The starting design is a 66-residue minibinder against a bacterial N-acetyltransferase domain-containing protein. Its two helices lie against the target's strands and loops, while two of its strands form backbone hydrogen bonds with strands of the target. All structures and outcomes here are computed by a structural model, so they are plausible but unmeasured.

Starting binder: MEKLEPLSEEENKLLLKAYREYDEAYERKEIDFFIYAGPRPGEKSLFDLLDKLAGKNKRLYKILKR

Target: MTSGCADVPQLADLESDASDRGLLLRIRLNRPLGLWALRLVVASRQSDGPPRLLGELKGWAYPAISGLQLDTMRVLPSAPSGVGDLIWAATMAWALESTPCRRARLLAIRDDDRQHRRLVRYFRQRGFTPVREVAAAPVDLPLRLVWGGAGVLMCADCCSVLTLSEQRWRQSAA

The two are predicted to dock like this:
């Protein structure tokens, strides 16, 4: 069900489109403590051997509007153009179809200023905006434990991320 | 709701092997990432706890139309 987000692909459509391009979009979904724990993986088919991992997303969710929490995203520099956008689109499509979540959060981790600025810019281009710095102060400790580090907490509307990411994914084929 | 089909034992094994090789190459510093958000190796997050609590089902799924 795609209520509240018009004219966007379903997760199954994204998987089919990825398959047509030689990509494998696969998920692992579990419900620990009644929450959602998601691992999403993109790999390339190899004609002679095991598939090659290109990127992944790890996330979890609780049943609330702002309940989608995106823990980890990694994409290889050798991945075909658009793999990151496919991961974003697929994650948001999953959330919209399978959860009550409509807003997402992530931490743009900070271990290097230049890389951090690049990372924040990357997320802004996909619809995320900063909401809180997570630093070394004692008040930040609970968030550092949840997210596994320091950085800038960012949020986005799931539908907006899906729309922007699907557009970039489609353009990557051109 | 999506219809999920578990991968065959053969496909699941191959994909998990590919995942392991990717992690090991990263741990050996043989690869880097174009985009990397999330805890660095050795850093723990709430997801790590939830993933551990998710139990023993490590099976990957293909997404199908309903």
């Amino acid at each position: 069900m795609t209520s509240g987000c018009a004219d966007v692909p379903q997760l199954a459509d994204l998987e089919s489109d990825a398959s047509d391009r030689g990509l494998l979009l696969r998920i692992r979904l579990n419900r620990p403590l009644g929450l959602w724990a998601l691992r999403l993986v993109v790999a390339s088919r190899q004609s002679d051997g095991p598939p090659r991992l290109l990127g992944e997303l790890k996330g979890w969710a609780y049943p609330a509007i702002s309940g989608l929490q995106l823990d980890t995203m990694r994409v290889l520099p050798s991945a075909p153009s658009g793999v990151g956008d496919l991961i974003w689109a697929a994650t948001m499509a999953w959330a919209l179809e399978s959860t009550p979540c409509r807003r997402a959060r992530l931490l743009a981790i900070r271990d290097d200023d230049r890389q951090h600025r690049r990372l924040v810019r990357y997320f802004r281009q996909r619809g995320f905006t900063p909401v809180r710095e997570v630093a070394a102060a004692p008040v930040d400790l609970p968030l550092r434990l949840v997210w596994g580090g320091a950085g800038v907490l960012m949020c986005a509307d799931c539908c907006s991320v899906l729309t922007l990411s699907e557009q970039r994914w489609r353009q990557s084929a051109a | 709701m999506e219809k999920l089909e578990p991968l065959s034992e053969e496909e699941n094994k191959l994909l998990l092997k590919a995942y392991r090789e990717y992690d090991e190459a990263y741990e050996r510093k043989e690869i880097d990432f174009f985009i990397y958000a999330g805890p660095r190796p050795g850093e723990k997050s709430l997801f790590d706890l939830l993933d551990k609590l998710a139990g023993k089902n490590k099976r990957l799924y293909k997404i199908l139309k309903r």

Each trial makes substitutions in the incumbent, the best binder so far, and is compared with it.

## Trial 1: F47W/D51E

If F47W/D51E were the only difference from the starting design, would predicted binding remain the same? Yes, roughly, so the starting design stays.

Binder W47 keeps the phenylalanine's packing and adds contact with target R39 and hydrogen bonds to the backbone of target L38 and G59. Binder D51 forms salt bridges with target R28 and R39, whereas E51 keeps only the first. A gain and a loss may cancel, but neither substitution is tested alone.

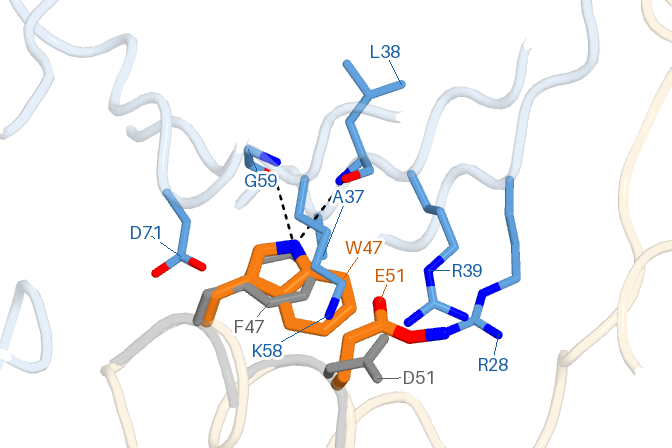
F47W/D51E near target R28, L38, R39 and G59, with old side chains gray, new ones orange and target residues blue. The close-ups each come from a single predicted structure, whose polar contacts are dashed; the text follows the consensus of the predictions, so the two can differ.

## Trial 2: S45A

Is S45A deleterious to modelled binding? Yes, severely, and it is rejected.

Binder S45, in the loop before the second helix, hydrogen-bonds to target D71 and rests against target W147. Alanine lacks the hydroxyl and makes no lasting contact. The salt bridge from binder R40 to target D111 also goes, as does the backbone hydrogen bond from binder L46 to target V146, suggesting that serine positions this whole stretch.

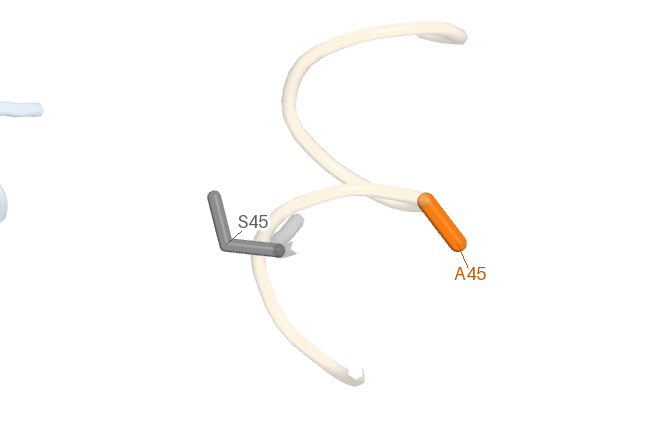
S45A, with the old binder laid onto the new pose.

## Trial 3: S45I

What verdict would you give S45I? Unfavourable; predicted binding goes down, and serine stays.

Isoleucine also fails to hold target D71 and W147, and the neighbouring links to target D111 and V146 vanish again. Despite new packing elsewhere, including binder P41 against target W147, hydrophobic bulk appears unable to replace the small hydrogen-bond donor.

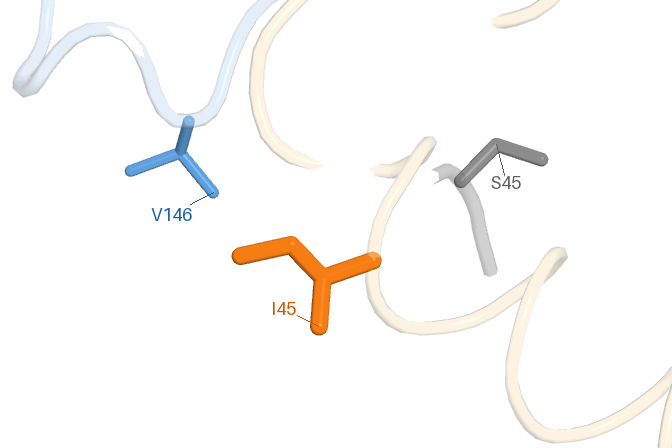
S45I near target V146, with the old binder laid onto the new pose.

## Trial 4: A54K

Does A54K show enhanced predicted affinity over the incumbent? No, it is greatly diminished, and the variant is dropped.

Binder A54, in the second helix, sits against target N30 and P32. The lysine variant cannot be placed reliably on the target, so its contacts are unknown. A long, charged chain may simply not fit where a methyl group does.

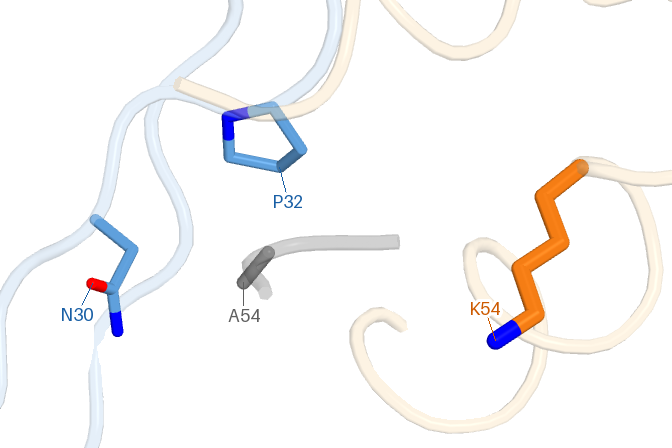
A54K near target N30 and P32, with the variant laid onto the earlier design's pose.

## Trial 5: D23E

In which direction does D23E shift computed affinity? Upward, and this variant becomes the incumbent.

Binder D23, in the first helix, pairs with target R74 but lies near the negative charge of target E56. Glutamate, one methylene longer, pairs with target R39 instead. The extra reach probably gives the same charge a better setting.

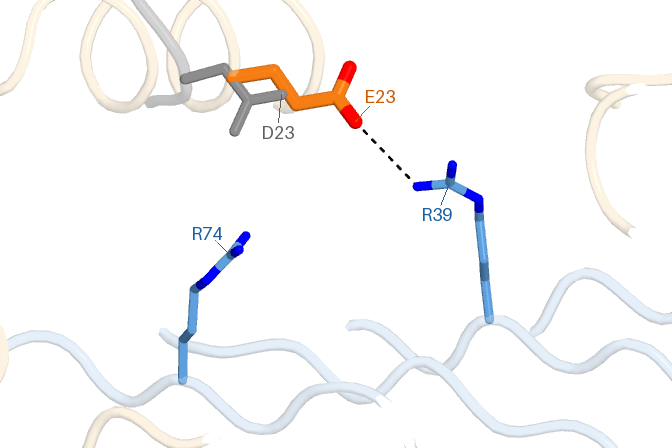
D23E with target R39 and R74.

## Trial 6: L15F/F33N

With L15F/F33N as the only difference, would modelled binding stay the same? No, it would decrease, so neither is kept.

In the first helix, binder F15 retains leucine's contacts with target R26 and P51 and adds target L24 and A43. Binder F33, in a loop, lies against target R74 and L76, while N33 merely grazes target P77. Losing that aromatic packing is a plausible cause, though the two effects cannot be separated.

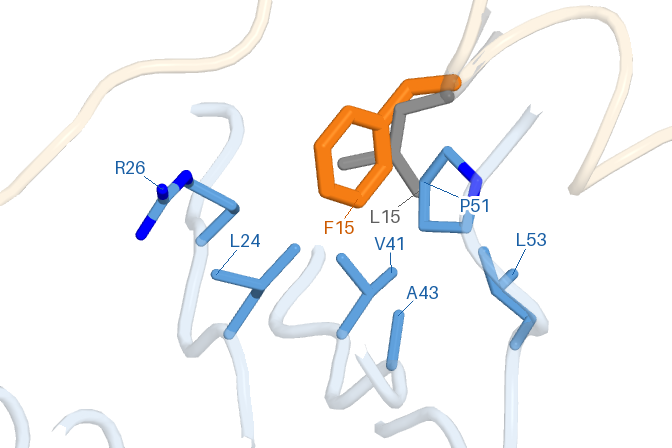
L15F among target L24, R26, A43 and P51.

## Trial 7: K58D

Is K58D expected to harm binding? No, it is neutral, and the incumbent stands.

Binder K58 places a positive loop residue near target R28. Aspartate removes that like-charge pairing but finds no stable partner. Reversing a charge seems to achieve little here without a salt bridge to show for it.

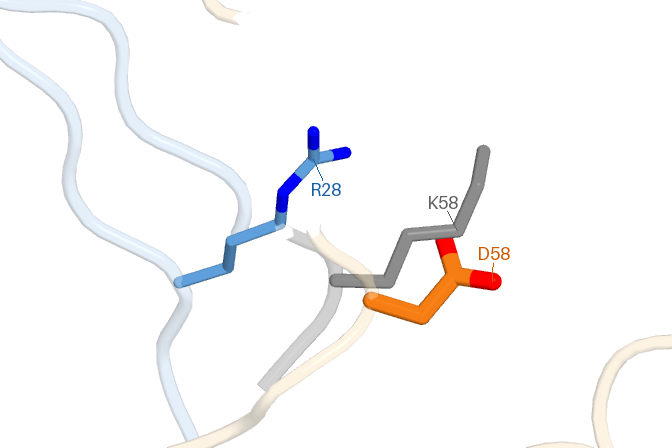
K58D beside target R28.

## Trial 8: P39K

How would you judge P39K? Unfavourable; computed binding falls, and proline stays.

Binder P39 lightly brushes the target around D71, T72 and W147. Lysine gains a salt bridge to target D71 and a hydrogen bond to target T72, so the new contacts do not explain the decline. Proline's rigidity may matter to the loop, or lysine may disturb the site that binder S45 uses.

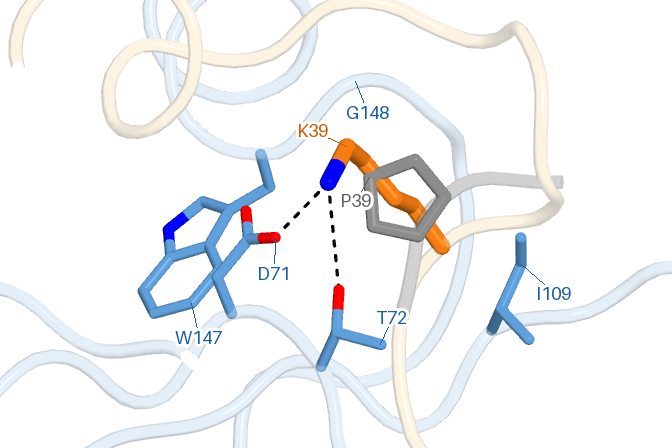
P39K near target D71, T72 and W147.

## Trial 9: L46A

Does L46A enhance modelled affinity? No, it is comparable, and leucine stays.

At this position in the binder's second helix, both residues touch target W60 and V146 and form a backbone hydrogen bond with the latter. That bond needs no particular side chain, which may explain why trimming is tolerated.

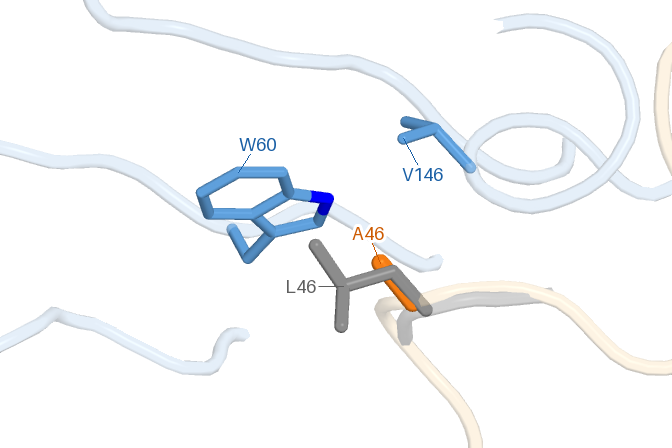
L46A against target W60 and V146.

## Trial 10: S45V/N57T

Which way does S45V/N57T move predicted affinity? Sharply downward, and the pair is discarded.

In the incumbent, binder loop residues S45 and N57 hydrogen-bond to target D71 and N30, respectively. The variant has no trustworthy pose to inspect. Losing the serine hydroxyl would fit the alanine and isoleucine results, but N57T may contribute too.

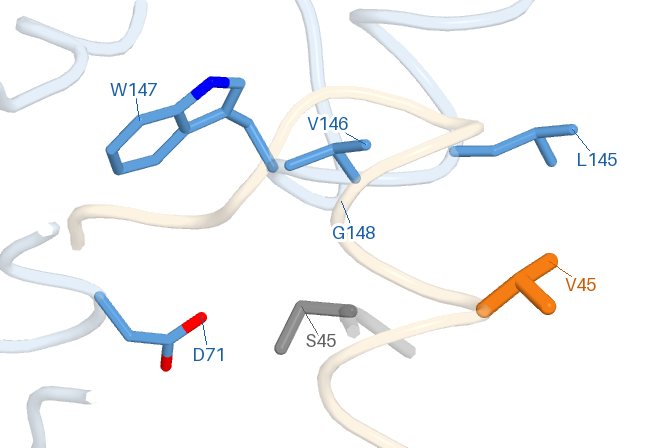
S45V near target D71, V146 and W147, with the variant laid onto the earlier design's pose.

## Trial 11: Y36Q

If only Y36Q distinguished a variant from the incumbent, would computed binding be unchanged? No, it would increase, and Y36Q is carried forward with D23E.

Both tyrosine and glutamine lie against target R74 from the binder's second strand. Elsewhere, binder E23 gains a salt bridge to target K58, and binder K65 gains packing against target D13. The smaller, flexible side chain may let the binder settle better, though its own contact does not explain the gain.

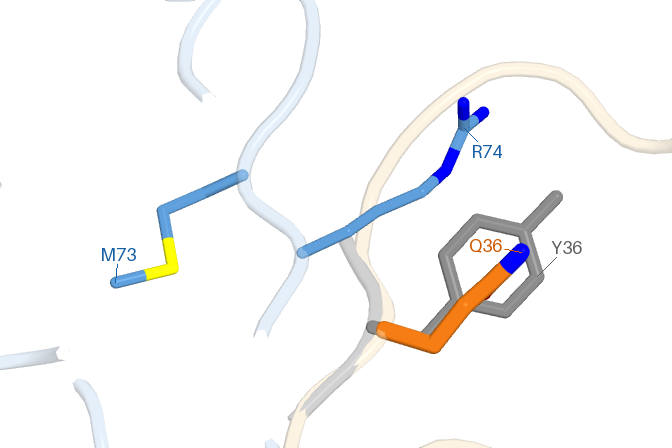
Y36Q beside target M73 and R74.

## Trial 12: I63Y

Is I63Y deleterious to predicted binding? No, it is neutral, and it is not adopted.

Binder I63, in the third strand, contacts target L11, A12, E15, L25 and I27. Tyrosine keeps target L11 and I27 and hydrogen-bonds to target S98. The new polar bond may roughly repay the lost packing.

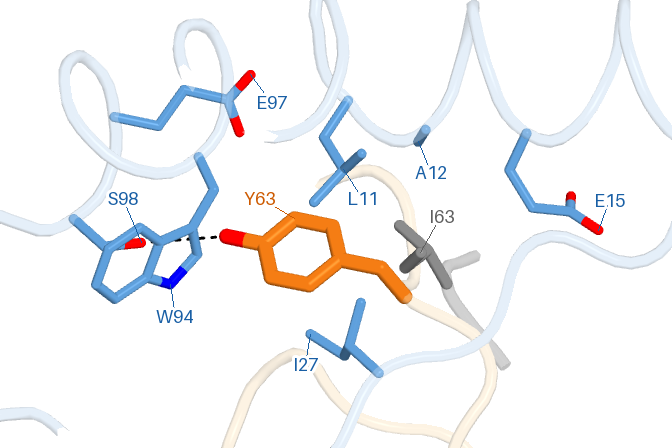
I63Y among target L11, A12, E15, I27 and S98.

## Trial 13: K62I

What verdict does K62I earn? Unfavourable; modelled binding weakens, and lysine stays.

Either residue in the binder's third strand rests on target R26, so the local contact offers no explanation. Farther away, binder Y19 loses its packing against target R39, and binder E23 loses its salt bridge to that arginine. The cost may therefore be indirect.

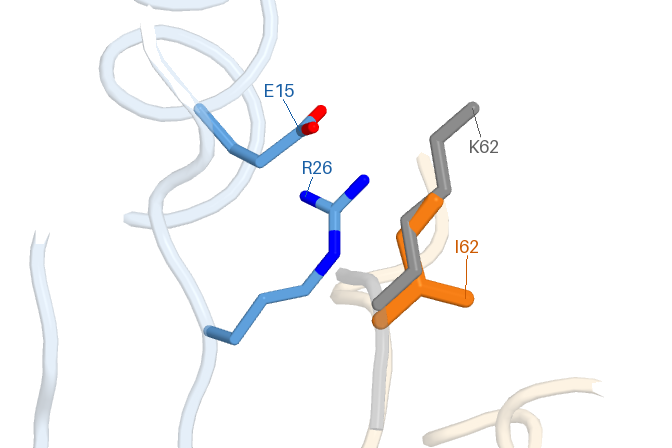
K62I with target E15 and R26.

## Trial 14: D51A/L60W

Does D51A/L60W show higher predicted affinity than the incumbent? Yes, and both substitutions join D23E/Y36Q.

Binder L60, in a loop, touches target R28, whereas tryptophan spreads across target R26, I27, R28, R39 and V41. Its broad ring suits the flat ends and aliphatic stems of arginines. Meanwhile, D51A in the second helix gives up a salt bridge to target R39, and binder E11 loses one to target R26. The new packing plausibly outweighs these losses, but neither substitution can be credited alone.

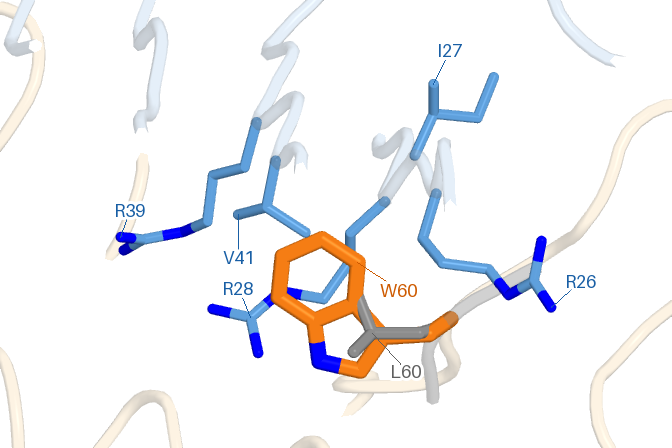
L60W against target R26, I27, R28, R39 and V41.

## Trial 15: L14M

In which direction would you predict L14M to shift affinity? Neither; it is expected to stay level, and the incumbent holds.

Binder L14, in the first helix, meets target P50, and methionine also reaches target G49. A little more contact with this loop apparently adds little.

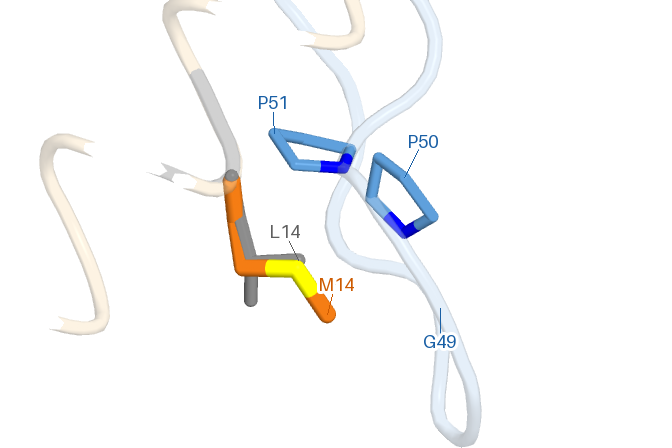
L14M beside target G49, P50 and P51.

## Trial 16: L64R

Would L64R alone leave modelled binding the same? Yes, about the same, so it is not kept.

Binder L64, in the last loop, only skims target A12. Arginine also brushes target E15 but forms no salt bridge, consistent with a position at the fringe of the interface.

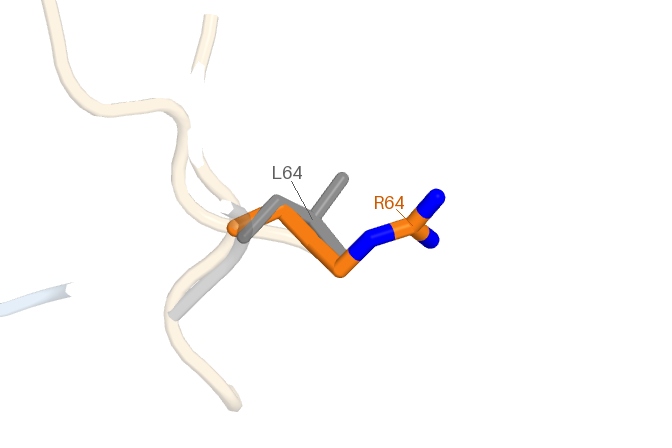
A close-up of L64R.

## Trial 17: I35M

Is I35M detrimental to computed binding? No, it is neutral, and isoleucine stays.

In the binder's second strand, both residues keep a backbone hydrogen bond to target V75 and touch target Y122. Methionine trades packing against target V75 for target M73 and L119, apparently an even exchange of hydrophobic contacts.

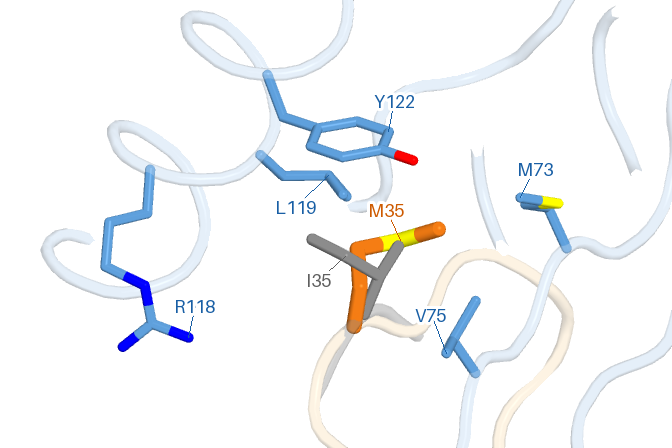
I35M among target M73, V75, L119 and Y122.

## The resulting design and the target's preferences

The best design overall carries D23E/Y36Q/D51A/L60W. It is predicted to bind far better than the start, and its interface is modelled with confidence.

Final binder: MEKLEPLSEEENKLLLKAYREYEEAYERKEIDFFIQAGPRPGEKSLFDLLAKLAGKNKRWYKILKR

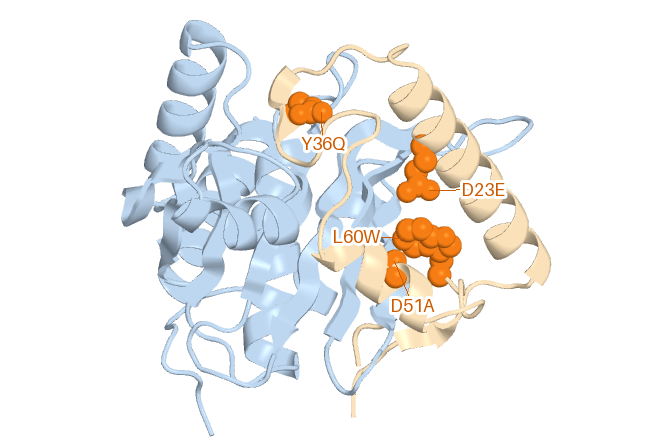
The whole final complex, with the target pale blue, the binder pale orange and side chains that differ from the start as orange spheres.

The predictions favor a binder that keeps its backbone pairing, from binder F34, I35 and A37 to target V75 and M73, and from binder Y61 to target I27. Around that framework, binder Y19 and Y22 meet target L53 and E56, while binder F47 and L50 lie against target W60.

The clearest predicted preferences are for small residues: serine at binder position 45, donating a hydrogen bond to target D71, and alanine at 54, against target N30 and P32. The predictions also favor glutamate at binder position 23, reaching target R39 and K58, and glutamine over tyrosine at 36. Tryptophan at binder position 60, covering the target's arginine-rich patch, is favored in combination with alanine at 51. Binder positions 14, 35, 46, 58, 63 and 64 tolerate the substitutions tried, without clear gain.

In the binder, the predictions argue against a nonpolar residue at 45, lysine at 54 or in place of P39, and isoleucine at 62. Binder F33 and N57 are prudent to retain, although each is changed only as part of a pair. Added contacts alone are a poor guide, since even a new salt bridge can accompany weaker predicted binding.